A tryptophan on a loop marks one end of the largely helical site on this target, tetratricopeptide repeat protein 23-like isoform X1 from Salmonidae. The binder is a 63-residue minibinder that lays two helices across the site. Every structure and binding effect here is computed rather than measured.

Target sequence: MNDNFTMTNTRSKPGLGLVEGGESDKGLASVSQRGMDDTGESMMMTPEEKLTQYDSRAQAFADTQQFDACIQDLVRCVALTRLVYGDGQLKLAQAHVRLAKAYLQFKGWAVQAQEHSARASELLPFCTPNSTSREDRVHILTCLLNIYLTQGGATLLLAKYPLPTLFL

Starting binder: SEEDLRLLERQKRDYENFREELYSLIRDPKRRERDLRWFREEIRALDRRIRDAKRELERERRR

Here is the predicted structure of the unmutated complex.
């Protein structure tokens, strides 16, 4: 049942490596790149740091079967990914597909799954299909596969249980 | 159930709070409309789910 083709889980764990308790805390306190606010007051997180946090937290919620909390954080990931990386980035398409899969697999919410799969499909043509990087081509193809599978699953579910009939 | 409805309503409130946070980061109204319209649609989808949950509770009450 391990159908996770996206390697985003690997990328989304960089923040977890930083929180490893076995690592000696950086008692060095040497270089703060976040300005001079290190007097014990909590630092404001940048949008990139928030994205990393929500990404990791969504995975932890999925791993503990807290699917509603997982989806809520994945929605935040889409919003922050757009803010940080913009409209035409592969990362935004990947975020939409990840959310679409979660809607379908965890909730059976086929309409939302289709909506986010469609948004990902609209983004991919602008992600440079002529990329010379082999790794980028693999990521694009993986994203396309996940879009196709999610749209197919959502379409089959809607064909079996049309929304008007289900909500009498 | 009542717990499902309360969960959905809390999720909507959390999204509304997150929307305000996003608005503080995106000050241009044209960019807000372009970049956050999808998020408003997400909240509306949650609203539809809330209405469905209320109907389900009413149906359970009649049985």
């Amino acid at each position: 049942m391990n159908d996770n083709f996206t390697m985003t889980n690997t990328r989304s764990k960089p923040g977890l490596g930083l929180v490893e308790g076995g690592e000696s805390d950086k008692g060095l306190a040497s270089v703060s790149q976040r300005g001079m606010d290190d007097t014990g007051e909590s630092m404001m997180m940048t949008p990139e740091e928030k994205l990393t946090q929500y990404d990791s937290r969504a995975q932890a919620f999925a791993d503990t079967q807290q699917f509603d909390a997982c989806i809520q954080d994945l929605v935040r990931c889409v919003a922050l990914t757009r803010l940080v990386y913009g409209d035409g980035q592969l990362k935004l398409a990947q975020a939409h597909v990840r959310l679409a899969k979660a809607y379908l697999q965890f909730k059976g919410w086929a309409v939302q799954a289709q909506e986010h799969s469609a948004r990902a499909s609209e983004l991919l043509p602008f992600c440079t299909p002529n990329s010379t990087s082999r790794e980028d081509r693999v990521h694009i193809l993986t994203c396309l596969l996940n879009i196709y599978l999610t749209q197919g699953g959502a379409t089959l579910l809607l064909a079996k249980y049309p929304l008007p009939t289900l909500f009498l | 159930s009542e717990e499902d409805l309360r969960l959905l309503e809390r999720q909507k409130r959390d999204y509304e709070n997150f929307r305000e946070e996003l608005y503080s980061l995106i000050r241009d109204p044209k960019r807000r409309e372009r970049d956050l319209r999808w998020f408003r649609e997400e909240i509306r989808a949650l609203d539809r789910r809330i209405r469905d949950a209320k109907r389900e509770l009413e149906r359970e009450r009649r049985r």

Each round makes its substitutions in the working design, meaning the best binder so far, and is compared with it.

Round 1 is D35Q/E42I, both in helix 2. Binder D35 forms a salt bridge with target R82, and E42 hydrogen-bonds to target Y103 and H116. For this variant, predicted association is strongly disfavored relative to the start. No reliable pose emerges. Glutamine lacks the charge and isoleucine's side chain cannot hydrogen-bond, so either loss could matter.

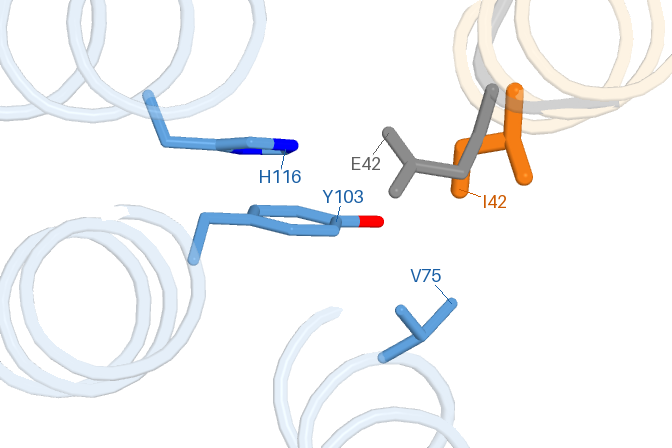
Binder E42I beside target V75, Y103 and H116, with the old side chain gray, the new one orange and target residues blue. Throughout, dashed lines are the polar contacts of just the one model drawn; the discussion ignores those that don't recur across predictions.

Round 2 is L25F/D52Q. L25 in helix 1 rests on target L83, while D52 in helix 2 has no lasting partner. The prediction: likely a better binder, and it becomes the working design. The pose shifts, with F25 on target P47, Q52 grazing target F167 and L168, and binder D4 reaching target K107 and W109. An aromatic ring often sits well on proline, though the gain could also come from Q52 or the repositioning.

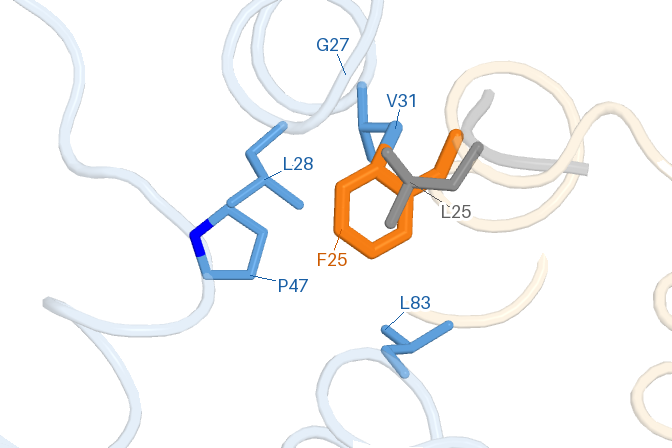
Binder L25F near target P47 and L83.

Round 3 is F25L/R49E. F25 lies on target P47, and R49 in helix 2 touches target Q112 and pairs with E115. With these in place, predicted binding falls steeply. The complex cannot be modelled with confidence, but an acid facing target E115 plausibly turns attraction into repulsion, on top of the lost ring.

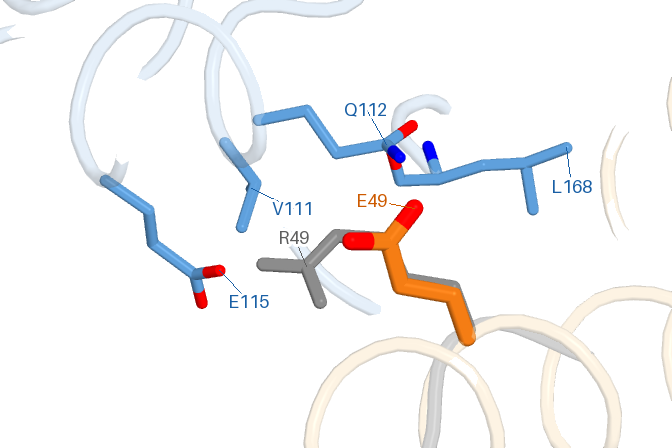
Binder R49E with target V111, Q112, E115 and L168.

Round 4 is F18I/R48Y. F18 in helix 1 covers target R76, A79 and L80, while R48 in helix 2 makes no stable contact. Here modelled binding gets better, and both substitutions carry forward. I18 keeps the same neighbors and Y48 stays off the interface. Binder D4, Q11 and F25 pick up target L168, Y103 and E48, respectively. The smaller isoleucine may let helix 1 settle better, although its effect is not isolated.

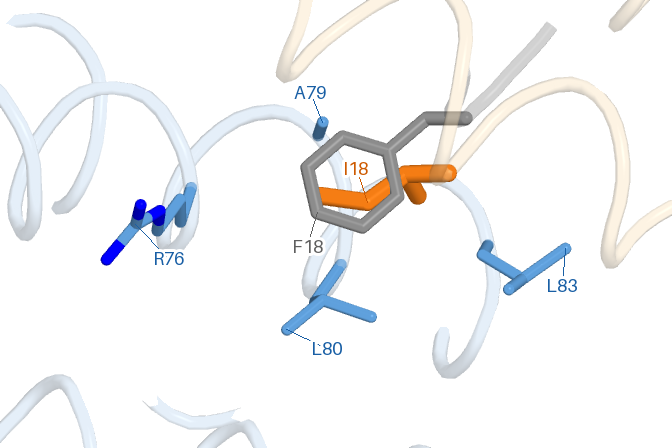
Binder F18I against target R76, A79, L80 and L83.

Round 5 is D35S/F39L in helix 2, where D35 pairs with target R82 and F39 sits on target A79. Swapping these in is expected to leave a much weaker binder. S35 only brushes target L83, L39 finds no steady partner, and in the shifted pose binder I18 loses target R76 and A79. Shrinking both side chains probably removes support that keeps the helices seated.

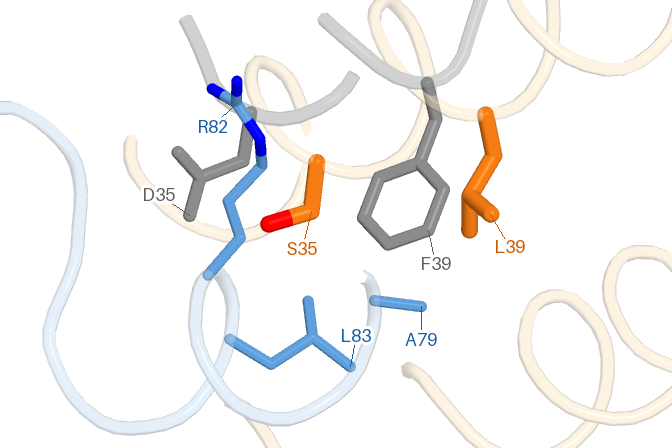
Binder D35S/F39L near target A79, R82 and L83.

Round 6 is D4W/D35E. D4, early in helix 1, pairs with target K107 and touches W109 and L168, and D35 pairs with target R82. Computed association is heavily disfavored relative to the working design. W4 meets target W109 and Q112, and E35 keeps the salt bridge, but binder L7 loses target D68 and binder L8 loses target W109. The bulky indole may be displacing its own neighbors.

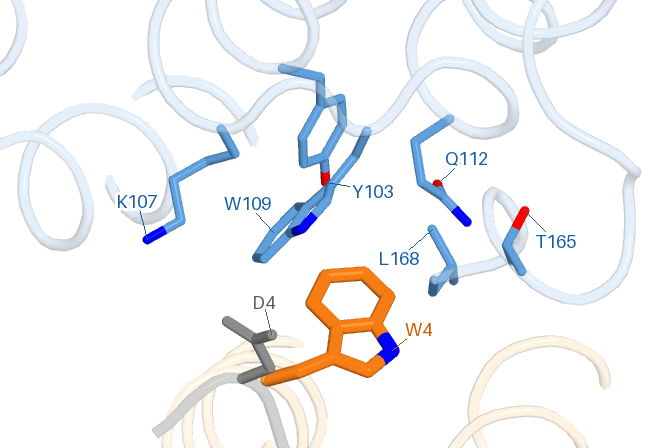
Binder D4W among target K107, W109, Q112 and L168.

Round 7 is I18M/W38T. I18 contacts target R76, A79 and L80, and W38 in helix 2 spreads over target V78, A79 and R82. The prediction: likely a far poorer binder, with no dependable pose. Threonine cannot cover the surface an indole does, which is a plausible cause, though the more flexible methionine may contribute.

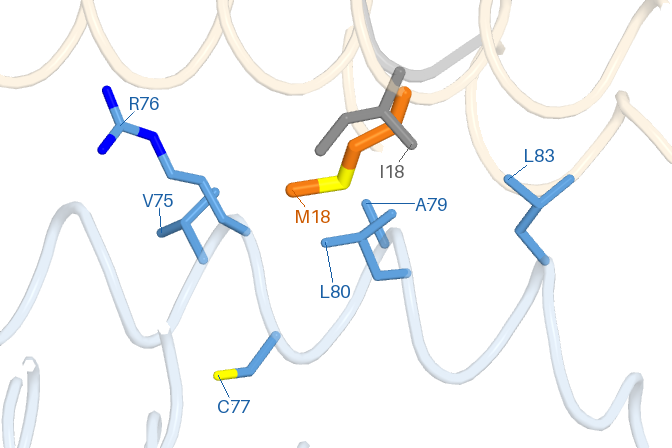
Binder I18M beside target R76, A79 and L80.

Round 8 is L7E/Q11K in helix 1. L7 lies against target D68 and W109, while Q11 touches target V75 and hydrogen-bonds to Y103. With this pair in place, predicted binding drops sharply. No trustworthy pose results, but an acid beside target D68 and a charge against the nonpolar V75 both look costly.

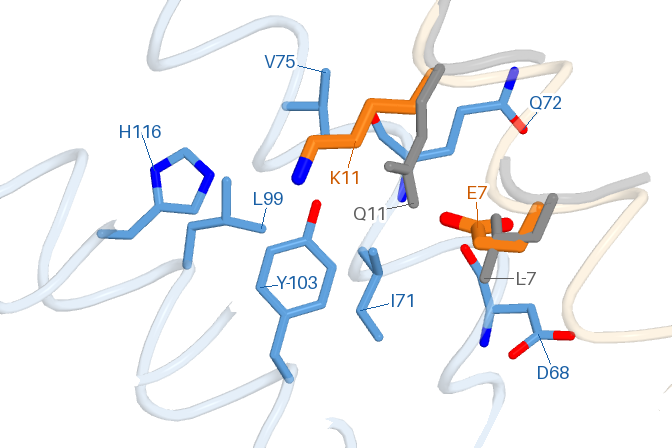
Binder L7E/Q11K near target D68, Q72, V75 and Y103.

Round 9 is L7G/Q11R, replacing the same contacts with target D68, W109, V75 and Y103. This time too, modelled binding gets much worse, and the binder's placement is uncertain. Glycine gives up side-chain packing and tends to loosen helices, while arginine may be too long and too charged for the space.

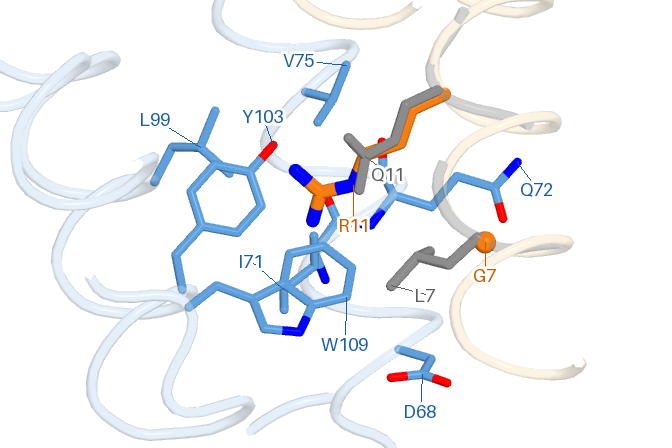
Binder L7G/Q11R with target D68, V75, Y103 and W109.

Round 10 is R10E/Q11H, also in helix 1. R10 hydrogen-bonds to target Q72, and Q11 contacts target V75 and Y103. Swapping these in is predicted to give a stronger binder, which becomes the working design. H11 keeps the hydrogen bond to target Y103 and fits against Q72, V75 and Y103. E10 only skims target Q72, and binder E42 gains contact with target R119. A compact, mostly neutral ring may suit this partly polar spot, though E10 could share the credit.

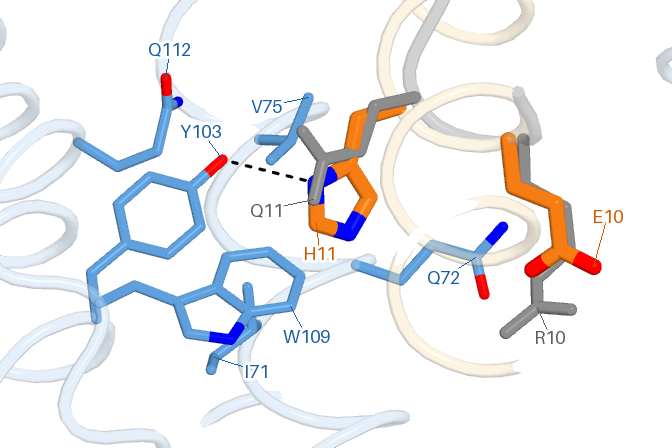
Binder R10E/Q11H beside target Q72, V75 and Y103.

Round 11 is D14L/Y15W, midway along helix 1. D14 hydrogen-bonds to target Q72 and pairs with R76, while Y15 rests on target V75 and A79. For this variant, predicted association is strongly disfavored. There is no convincing pose to inspect, but leucine forfeits the polar bonds and tryptophan may be too large.

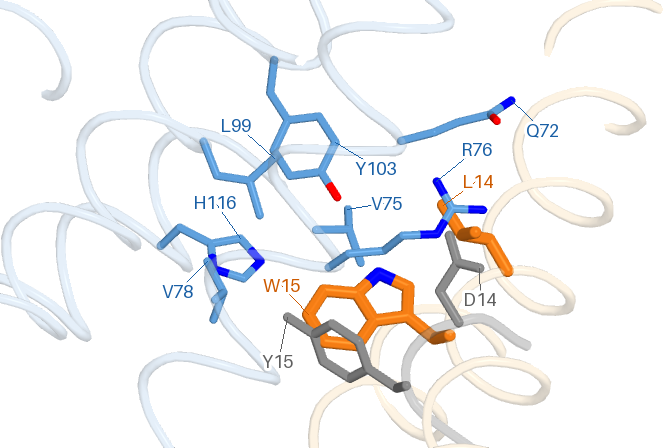
Binder D14L/Y15W near target Q72, V75 and R76.

Round 12 is E10Y/L46Q. E10 lightly touches target Q72, as L46 in helix 2 does target Q112. The prediction: likely on par with the working design, so neither is kept. Y10 leans on target Q72 and Q46 hydrogen-bonds to target Q112, while binder E42 and R49 lose packing with target R119 and V111. The gains and losses may simply cancel.

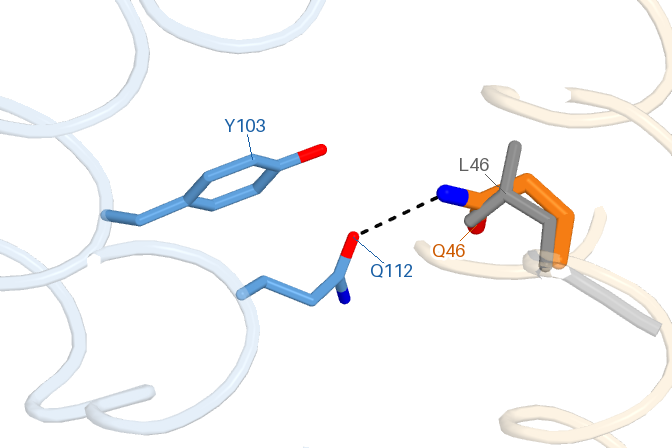
Binder L46Q with target Y103 and Q112.

Round 13 is L7Y/Y15I. L7 contacts target D68 and W109, and Y15 contacts target V75 and A79. With these in place, computed binding falls a long way, and no pose is well supported. Both new side chains can still make nonpolar contacts, so size and shape are the likelier problem.

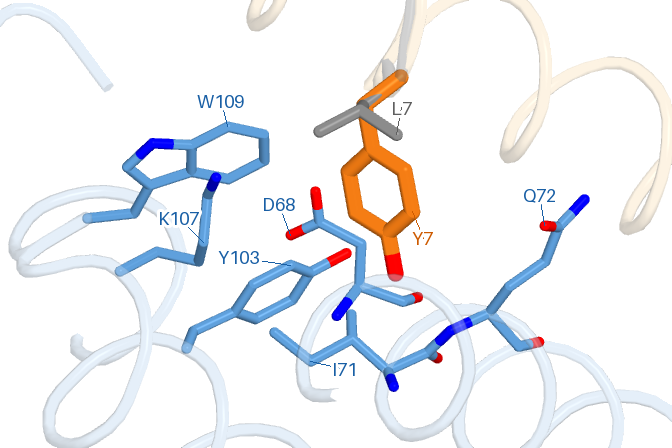
Binder L7Y among target D68, I71, K107 and W109.

Round 14 is L8A/D35K. L8 in helix 1 nestles against target W109 and L168, and D35 pairs with target R82. For this pair, predicted binding gets far worse, without a credible bound arrangement. Alanine probably leaves a hydrophobic gap, and lysine would bring a positive charge up to the target's arginine.

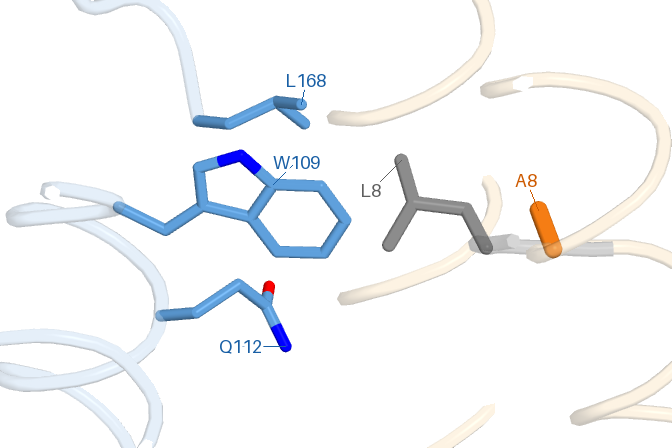
Binder L8A beside target W109, Q112 and L168.

Round 15 is D4M/F25L, at opposite ends of helix 1. D4 touches target W109 and L168, and F25 now spans target P47, E48 and L83. The swap is expected to leave a much weaker binder, and its pose is unresolved. Together with rounds 2 and 3, this suggests the ring matters, although position 25 never changes alone.

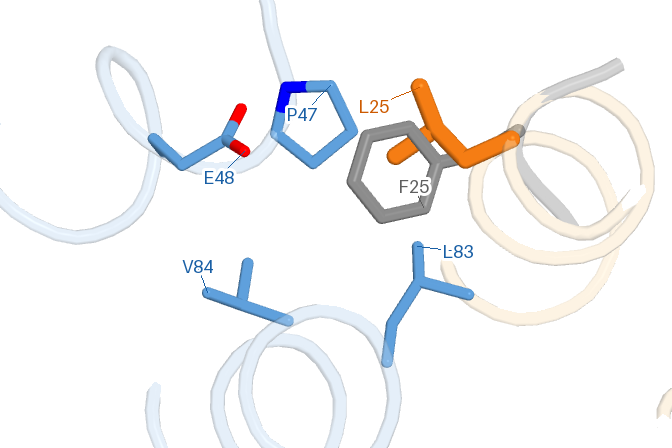
Binder F25L near target P47, E48, L83 and V84.

Round 16 is R49L/A53L in helix 2. R49 touches target V111, pairs with E115 and hydrogen-bonds to the backbone of F167, while A53 sits against target F167. Modelled association is strongly disfavored relative to the working design. The binder shifts, leaving L49 on target L168 and L53 without a stable contact, and binder H11 no longer packs against target Y103. Leucine cannot replace arginine's polar bonds, and it may be too big at position 53.

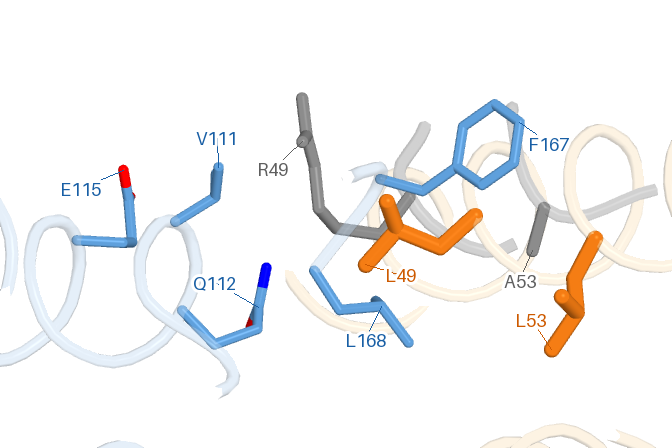
Binder R49L/A53L with target V111, E115, F167 and L168.

Round 17 is D14H/Q52M. D14 bonds with target Q72 and R76, and Q52 lies on target F167. The prediction: likely a far poorer binder, with no reliable placement. As in round 11, losing the acid opposite target R76 is a reasonable suspect, though M52 cannot be excluded.

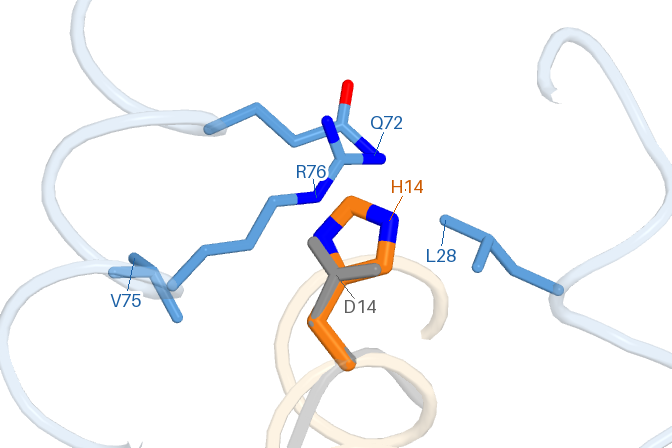
Binder D14H beside target Q72, V75 and R76.

The best design overall is the one from round 10, carrying R10E/Q11H/F18I/L25F/R48Y/D52Q. It is predicted to bind far better than the start, and its interface is modelled with confidence.

Final binder: SEEDLRLLEEHKRDYENIREELYSFIRDPKRRERDLRWFREEIRALDYRIRQAKRELERERRR

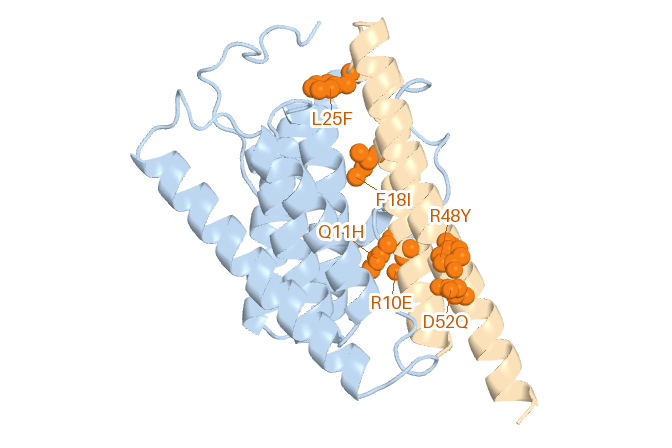
The whole final complex, with the target pale blue, the binder pale orange and side chains that differ from the start as orange spheres.

So what does this target want? Since the substitutions come in pairs, preferences at single positions are inferences. The predictions favor a closely fitted hydrophobic face: binder L7 and L8 around target W109, binder Y15, I18, W38 and F39 over the target helix around V75 and A79, and an aromatic at binder position 25 on target P47. At binder position 11 they favor a modestly sized hydrogen-bonding residue, such as histidine, facing target Y103.

Around that face they favor matched charges, with aspartates at binder positions 14 and 35 opposite target R76 and R82, and arginine at 49 opposite target E115. Binder positions 10, 46 and 48 appear more tolerant. The changes to avoid, going by these predictions, are removing or reversing those charges, putting a long cation at 11, replacing the aspartate at 4 with a large hydrophobe, and trimming the side chains at 7, 8 or 38.